# Reading a Protein Interface One Change at a Time: A Minibinder on an Immunity Protein 40 Domain

The target is an Immunity protein 40 domain-containing protein from Rhizobium smilacinae, and the binder is a 67-residue minibinder.

Target sequence: MMRQRLLRDSKMIIAWSAEIDAILSIGRPLFPEHRNWALSRPEALSALAELRKRGIGVLGGDLLVFQSGRFEHTYDNWHCDPVEHERNDVFVNRSINAAIGYVEAYPEGESPPFFVIVPLRTPCA

Starting binder sequence: MRITPEEIREILRREYGIDAEPGEPDRLSEEDRAKIRELLRDPELRAILARFFGMEPAELRYRLRAR

In silico complex, binder last:
């Protein structure tokens, strides 16, 4: 239905880019309050693999838990900044490896952890 | 209970001497950028400031990094 398609398109919310959003949208949308997705551990690892493949680095992320029907902030987080003069392909490998390490090492608690990933929109140097 | 962007702006001005506009991290003075960078060390302030400036915490941290 053309009208339904136009309405869907007009209400589409872009968080990062069409390419990045296609990768991260395997998670649970946090819209409209938060323009990103909450990813389970397997979803986060899958998204990180796809981001690496596309040459997209990761600045960091945040940890949520799903509790009492909603996501709650744990305030646990990580970050990885490009360094001066770092080539983008070098940053991609370094930042994706750091993100994978954090995601794999994060302990299972009473509530399952969910990861919010922050990609680097614009390639560094 | 929700804190509004206007309330956050007032707290920043009153408590920290920071003159900031919601969603506009690039308008910060160099002095205020440095103050915000220090505030981002506190996990709860990190989340509040990220929402105020309209970006993810790691994104805001990167935007305000020392150059």
């Amino acid at each position: 239905m053309m009208r339904q398609r136009l309405l869907r398109d007009s209400k589409m919310i872009i968080a990062w880019s069409a390419e990045i959003d296609a990768i991260l949208s395997i998670g649970r949308p946090l819209f409209p309050e938060h323009r990103n997705w909450a990813l389970s551990r397997p979803e986060a690892l899958s998204a990180l693999a796809e981001l690496r493949k596309r040459g997209i680095g990761v600045l960091g992320g945040d940890l949520l838990v799903f509790q009492s029907g909603r996501f709650e902030h744990t305030y646990d987080n990580w970050h990885c900044d490009p360094v001066e003069h770092e080539r983008n392909d070098v940053f991609v490998n370094r930042s994706i490896n750091a993100a994978i390490g954090y995601v794999e090492a994060y302990p299972e608690g009473e509530s399952p952890p969910f990861f919010v990933i922050v990609p680097l929109r614009t390639p560094c140097a | 209970m929700r804190i509004t962007p206007e309330e956050i702006r007032e707290i920043l001005r009153r408590e920290y001497g920071i003159d900031a506009e919601p969603g506009e991290p690039d308008r910060l003075s160099e002095e205020d950028r440095a103050k915000i960078r220090e505030l981002l060390r506190d996990p709860e302030l990190r989340a509040i400031l990220a929402r105020f400036f309209g970006m993810e915490p790691a994104e805001l941290r990167y935007r305000l990094r020392a150059r």

The structures described here, and every gain or loss in binding, are a computer model's predictions; none of them has been observed in an experiment.

## The loop and helix 4, near Asp62 and Asp81

The starting design is the first reference, the design against which each candidate is compared. The first candidate carries two changes, E56H and R61H. In the reference, the binder's Glu56 lies in the loop before helix 4. It packs against target residues Trp16, His34, Asn36 and Val118 and hydrogen-bonds to His34 and Asn36, although its negative charge sits close to that of Asp62. Binder Arg61, on helix 4, packs on and hydrogen-bonds to His79 and forms a salt bridge with Asp81.

The pair is strongly disfavored by the calculation, so the starting design remains the reference. The model finds no dependable placement for this candidate, which leaves no new contacts to interpret and the cause open.

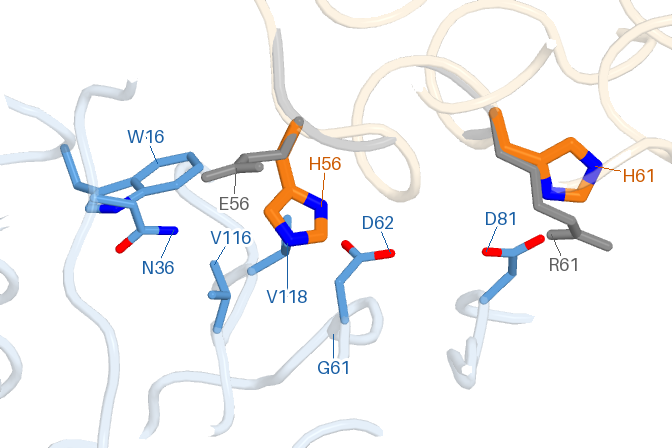
Binder changes E56H and R61H near target residues Trp16, Asn36, Asp62 and Asp81, with the old side chains in gray, the new ones in orange and the target's residues in blue. Only one of the repeated predictions is pictured each time, with dashes for its possible hydrogen bonds; the text goes by what most predictions agree on, which may be fewer bonds.

## Helix 3, beside Tyr75 and Asn77

The next candidate combines P43N with P57A. Binder Pro43, on helix 3, packs against target Tyr75. Pro57, on helix 4, only grazes Asp62.

Predicted affinity increases clearly, and both changes are carried into the new reference. The Asn43 side chain still packs on Tyr75, and it now hydrogen-bonds to that residue's backbone and to Asn77. Ala57 makes no lasting contact. Elsewhere, binder Arg37 gains a salt bridge with Asp81 and Ala47 packs on Tyr75, while Tyr62 lets go of Asp81. A likely reason for the gain is that asparagine can hydrogen-bond where proline's side chain can only pack, but the share owed to P57A is unknown.

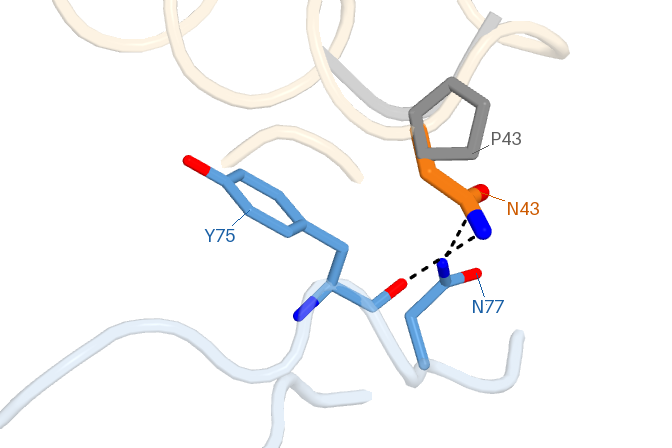
The binder change P43N beside target residues Tyr75 and Asn77.

## Helix 4, over Leu59 and its neighbors

Three changes come next: I8L, R37L and Y62E. Ile8, on helix 1, has no lasting contact with the target. Arg37, on helix 2, holds the salt bridge with Asp81. Tyr62, on helix 4, packs over target Leu59, Pro82 and Leu120.

Predicted binding is far weaker, and the reference stands. The candidate's placement is too uncertain to give new contacts. One plausible factor is Glu62, which would put a negative charge where an aromatic ring had covered largely nonpolar side chains.

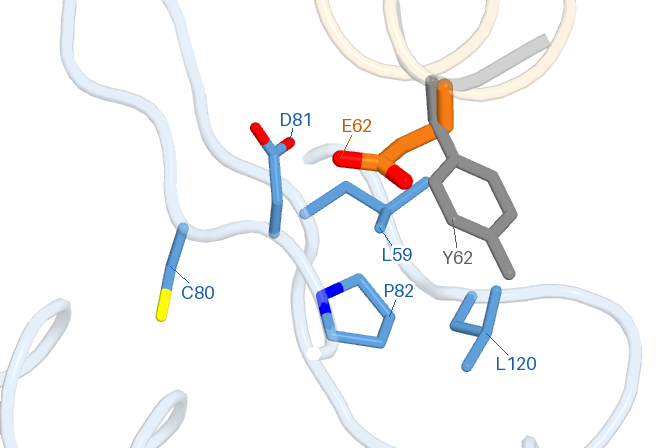
The binder change Y62E near target residues Leu59, Asp81, Pro82 and Leu120.

E56H returns in the following candidate, this time with A57S. The reference's Glu56 still has its packing and its hydrogen bonds to His34 and Asn36, and Ala57 touches nothing steadily.

The calculation gives a much lower predicted affinity, so neither change is kept. His56 still packs on Trp16, Asn36 and Val118, but it loses His34 and both hydrogen bonds. Ser57 makes only a marginal contact with Asp62. Asn43 also loses its hydrogen bond to Asn77, Arg46 its salt bridge with Asp62, and Glu59 its packing on Arg121. The drop probably reflects this broad loss of polar contacts.

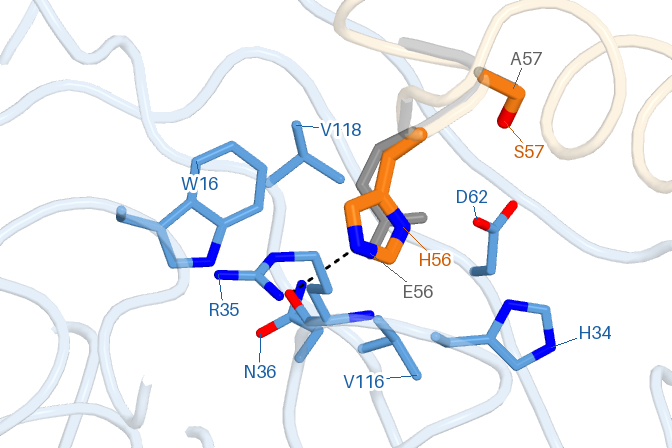
Binder changes E56H and A57S near target residues Trp16, His34, Asn36 and Asp62.

Another candidate joins R46V to A58L. Arg46, on helix 3, pairs with target Asp62 and packs on Asn77. Ala58, on helix 4, fits against Leu59, Gly60 and Val118.

This combination is heavily disfavored by the calculation, and the reference is unchanged. No reliable arrangement emerges. Leucine is considerably larger than alanine, so crowding at this close contact may contribute, though the loss of Arg46's charge could matter as well.

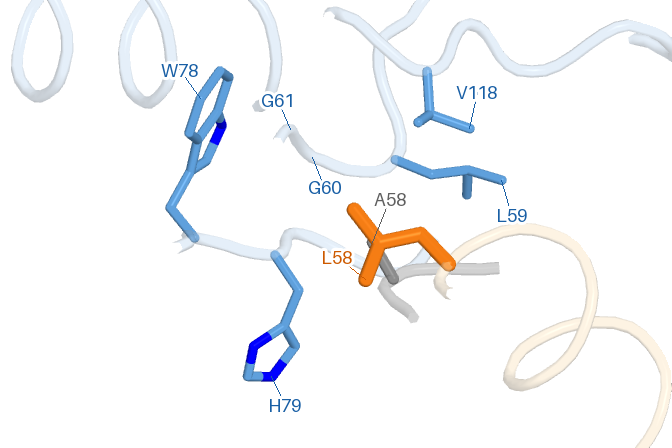
The binder change A58L against target residues Leu59, Gly60 and Val118.

R37E, A58Y and E59A arrive together. Arg37 bridges to Asp81, and Ala58 occupies its small site by Leu59, Gly60 and Val118. Glu59, its neighbor on helix 4, packs on target Arg121 and forms a salt bridge with it.

Predicted affinity is much lower than the reference's, which is retained. Again the model cannot place the binder with confidence. A probable contributor is the charge reversal at position 37, which would set glutamate against Asp81 in place of an attractive partner.

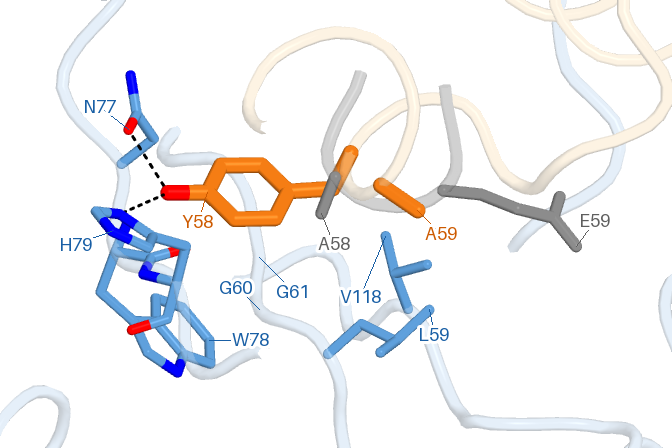
Binder changes A58Y and E59A near target residues Leu59, Gly60, His79 and Val118.

The next set, R37K, R46H and Y62F, is milder on paper. Lysine keeps the positive charge of Arg37, histidine keeps a polar ring at position 46, and phenylalanine differs from Tyr62 only by lacking the hydroxyl. The old residues contact Asp81; Asp62 and Asn77; and Leu59, Pro82 and Leu120, in that order.

Even so, predicted binding is far weaker, and all three changes are dropped. Lys37 finds no steady partner. His46 packs on Tyr75 rather than meeting Asp62 and Asn77. Phe62 keeps Leu59 and Pro82 but loses Leu120, and Glu56 no longer packs on Asn36. Losing two salt bridges together is the likeliest cost.

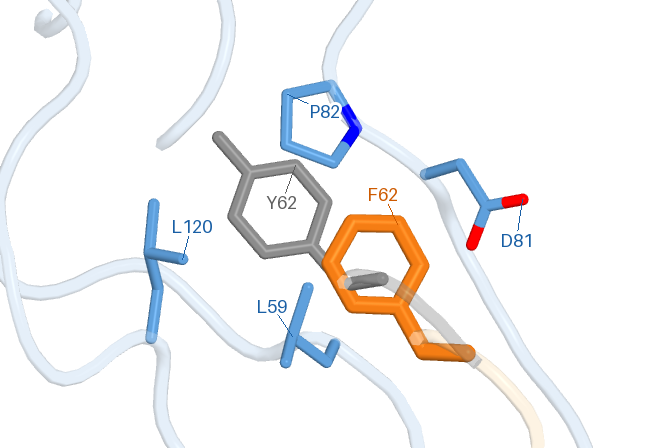
The binder change Y62F over target residues Leu59, Pro82 and Leu120.

R37A, E44G and E59T make up the following candidate. Arg37 and Glu59 hold salt bridges with Asp81 and Arg121, and Glu44, on helix 3, packs on Tyr75.

The calculation disfavors the trio by a wide margin, leaving the reference in place. There is no trustworthy pose from which to read replacement contacts. Since alanine and threonine are uncharged, neither can restore the salt bridge it displaces, which may explain part of the loss.

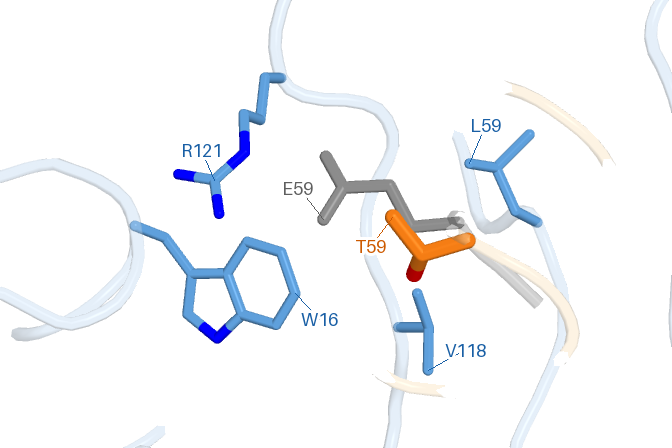
The binder change E59T near target residues Trp16, Leu59, Val118 and Arg121.

Now consider R46S with A58P. Arg46 reaches Asp62 and Asn77, while Ala58 rests against Leu59, Gly60 and Val118.

Predicted affinity decreases sharply, so the reference is kept. The binder's position is once more unresolved. Serine is short and neutral and cannot pair with Asp62 as arginine does, a reasonable partial explanation that leaves the effect of A58P unseparated.

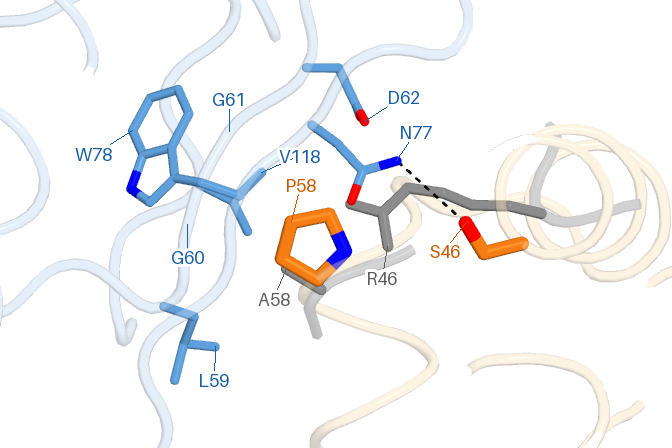
Binder changes A58P and R46S near target residues Leu59, Gly60, Asp62 and Asn77.

## Tyr75 and the loop near Trp16

N43P, paired with R65A, puts proline back at position 43. Asn43 packs on Tyr75 and hydrogen-bonds to its backbone and to Asn77. Arg65, in a loop near the end of the binder, touches nothing on the target.

The calculation returns a far lower predicted affinity, and Asn43 and Arg65 both stay. Pro43 still packs on Tyr75 but has neither hydrogen bond, and Ala47 no longer packs there. Position 65 is without contact before and after, so the lost hydrogen bonds are the more visible suspect, although R65A was not examined alone.

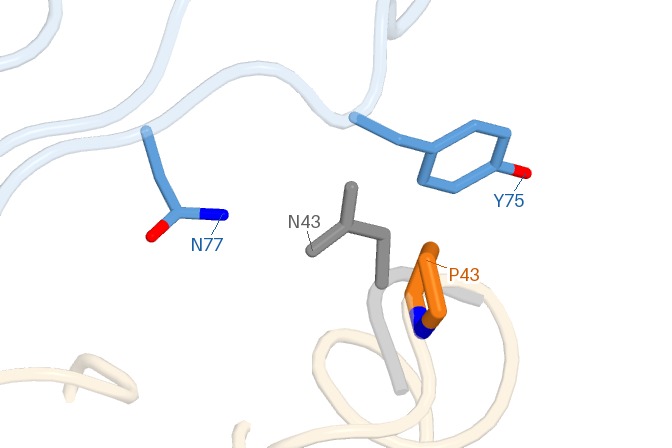
The binder change N43P beside target residues Tyr75 and Asn77.

In the next candidate, E44R, E56S and Y62S alter three contact residues. Glu44 packs on Tyr75. Glu56 packs around Trp16 and hydrogen-bonds to His34 and Asn36. Tyr62 covers Leu59, Pro82 and Leu120.

Predicted binding is much weaker, and the reference does not change. No stable set of contacts can be assigned. Serine is far smaller than tyrosine and would cover much less of the nonpolar patch, which may be one cause among several.

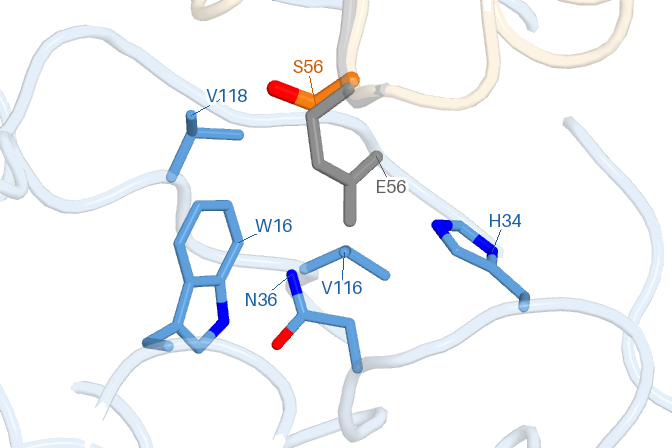
The binder change E56S near target residues Trp16, His34, Asn36 and Val118.

E56S appears again alongside N43P and M55R. Asn43 and Glu56 have the contacts just described, while Met55, in the loop, has none that last.

This candidate too is strongly disfavored by the calculation, and nothing is carried forward. The binder shifts on the target. Ser56 hydrogen-bonds to His34 and Asp62 but loses its packing on Trp16, Asn36 and Val118. Pro43 and Arg55 make no steady contact. The salt bridges from Arg37 to Asp81 and from Arg46 to Asp62 disappear, as does Glu59's packing on Arg121. Serine's small size probably limits what it can cover here.

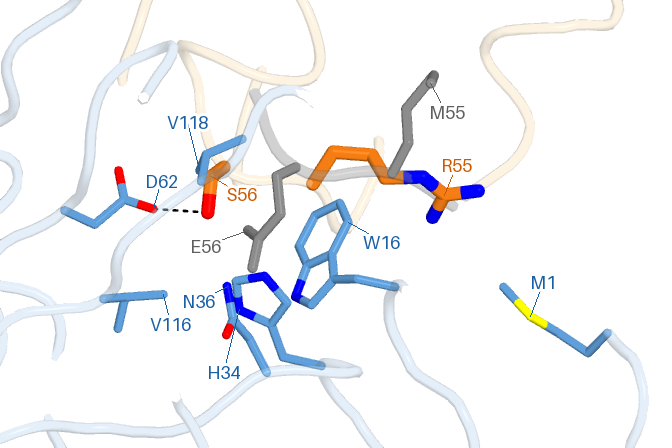
Binder changes E56S and M55R near target residues Trp16, His34, Asn36 and Asp62.

A further candidate has R46Y, E56D and R61Q. Arg46 pairs with Asp62, and Arg61 with Asp81 while also contacting His79. Aspartate would keep Glu56's charge on a shorter side chain.

Predicted affinity falls steeply, so the reference remains. The model offers no dependable pose. Tyrosine and glutamine are both neutral, and the removal of two positive charges facing target aspartates is a likely contributor.

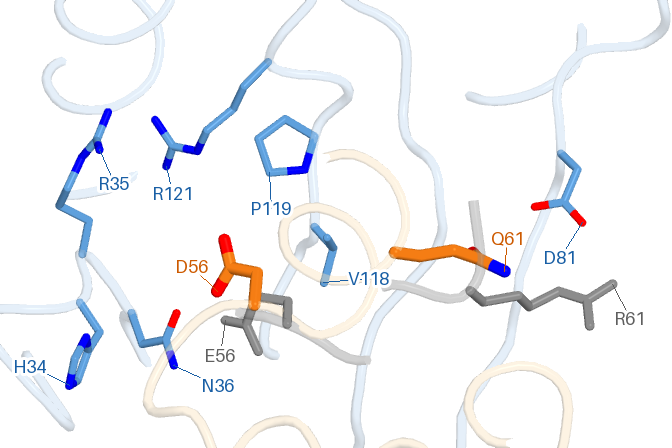
Binder changes E56D and R61Q near target residues His34, Asn36, Asp81 and Val118.

## From Trp16 across to Asp81

E56H, A57S and R61H now come together, in a reference that already has Asn43. Glu56 makes its packing contacts and two hydrogen bonds, Ala57 has no steady contact, and Arg61 contacts His79 and bridges to Asp81.

Predicted affinity is clearly higher, and all three changes enter the new reference. His56 packs on Trp16, Asn36 and Val118 and hydrogen-bonds to Asn36. Ser57 hydrogen-bonds to Asp62 through both its backbone and its side chain, and packs on Asn77. His61 packs on His79 and hydrogen-bonds to Asp81. Arg46 gains packing and a hydrogen bond at His79. In exchange, Arg37 loses its salt bridge, and Asn43 swaps its side-chain hydrogen bonds for one from its backbone to Asn77.

The new polar contacts at Asp62 may help explain the gain. E56H with A57S was far worse without R61H, so R61H makes the difference in this setting, but the contacts do not fully show why.

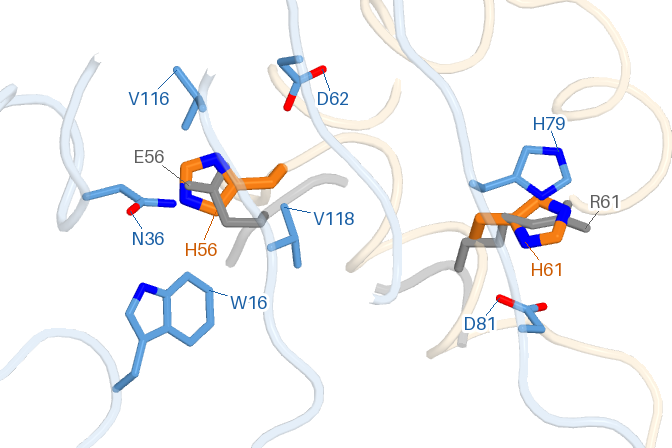
Binder changes E56H and R61H near target residues Trp16, Asn36, His79 and Asp81.

## Helix 3 and the loop around Asn36

N43I and A47E both fall on helix 3. In the reference, Asn43 hydrogen-bonds through its backbone to Asn77, and Ala47 packs on Tyr75.

The calculation strongly disfavors the pair, and the reference holds. The binder adopts a different pose, with Ile43 packed on Leu30, Phe31 and Phe71. Glu47 packs on Phe31 and His34 and hydrogen-bonds to His34 and Asn36. Isoleucine's nonpolar side chain may favor that greasier surroundings over the polar site by Asn77.

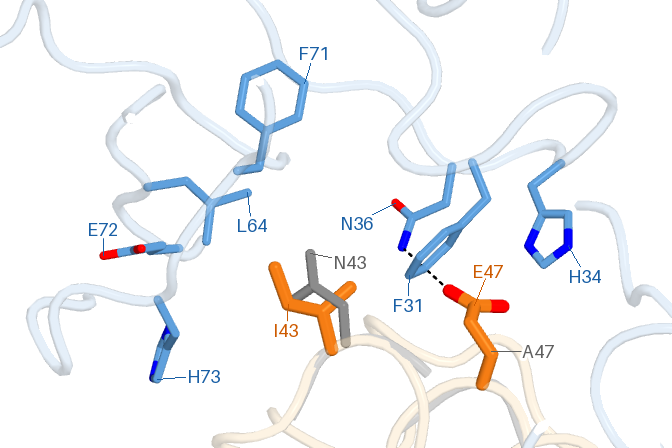
Binder changes N43I and A47E near target residues Phe31, His34, Asn36 and Phe71.

R46K, H56Y and E59L form another candidate. Arg46 hydrogen-bonds to Asn77 and His79 and packs on His79. His56 packs on Trp16, Asn36 and Val118 and hydrogen-bonds to Asn36, while Glu59 packs on Trp16.

Predicted binding is far weaker, and none of the three is adopted. Lys46 keeps both hydrogen bonds but not the packing. Tyr56 adds Val116 yet loses its hydrogen bond to Asn36. Leu59 moves from Trp16 to Pro123, and Ala58 no longer packs on Val118. The added nonpolar contacts perhaps do not repay the lost polar one.

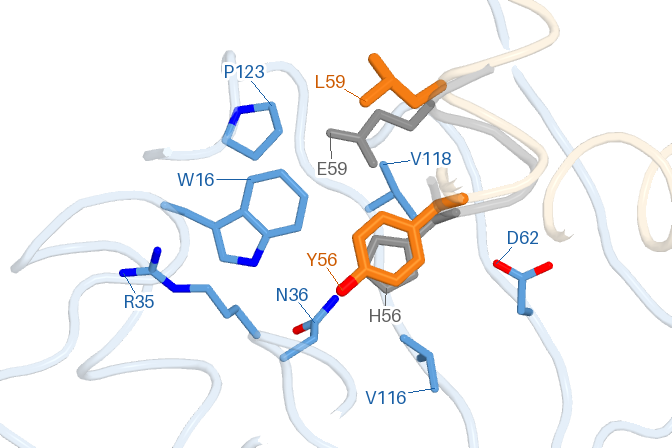
Binder changes H56Y and E59L near target residues Trp16, Asn36, Val116 and Pro123.

The best design overall is therefore the reference with P43N, E56H, P57S and R61H relative to the start. Its predicted affinity is far higher than the starting design's.

Final binder sequence: MRITPEEIREILRREYGIDAEPGEPDRLSEEDRAKIRELLRDNELRAILARFFGMHSAELHYRLRAR

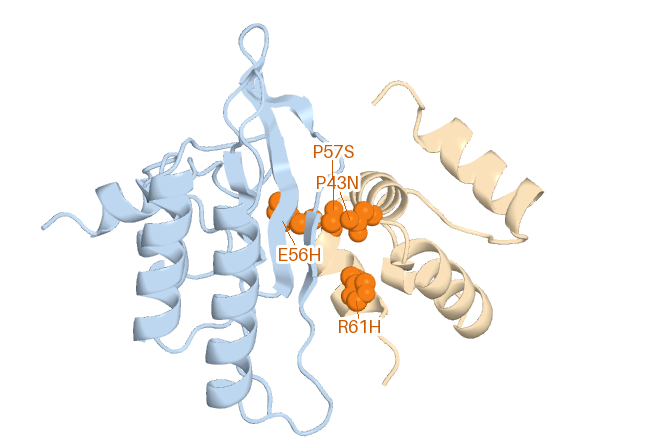
The whole final complex, with the target in pale blue, the binder in pale orange and the side chains that differ from the start as orange spheres.

## What this target wants from a binder

The predictions favor a polar residue at position 43, where asparagine meets Tyr75 and Asn77; proline and isoleucine both fared worse, always with other changes present. At position 46 they favor arginine, which can address Asp62 or Asn77 and His79. Even lysine was part of a losing set.

Around Asp62 and Asp81, His56, Ser57 and His61 are best treated as a unit, because subsets of these changes fared badly. Serine, aspartate and tyrosine at position 56 also appeared only in weaker candidates.

Position 58 favors small alanine against Leu59 and Gly60, and position 62 favors tyrosine over Leu59, Pro82 and Leu120. Glu59 is worth keeping beside Trp16. The value of Arg37 is less certain: every replacement came in a losing set, yet the best design lacks its salt bridge.

What to avoid, on these predictions, is bulk at position 58, acidic or very small residues at position 62, and nonpolar substitutions that give up polar contacts near Asn36 and Asn77. Most of these changes were made in groups, so they are guides to the next design rather than settled rules.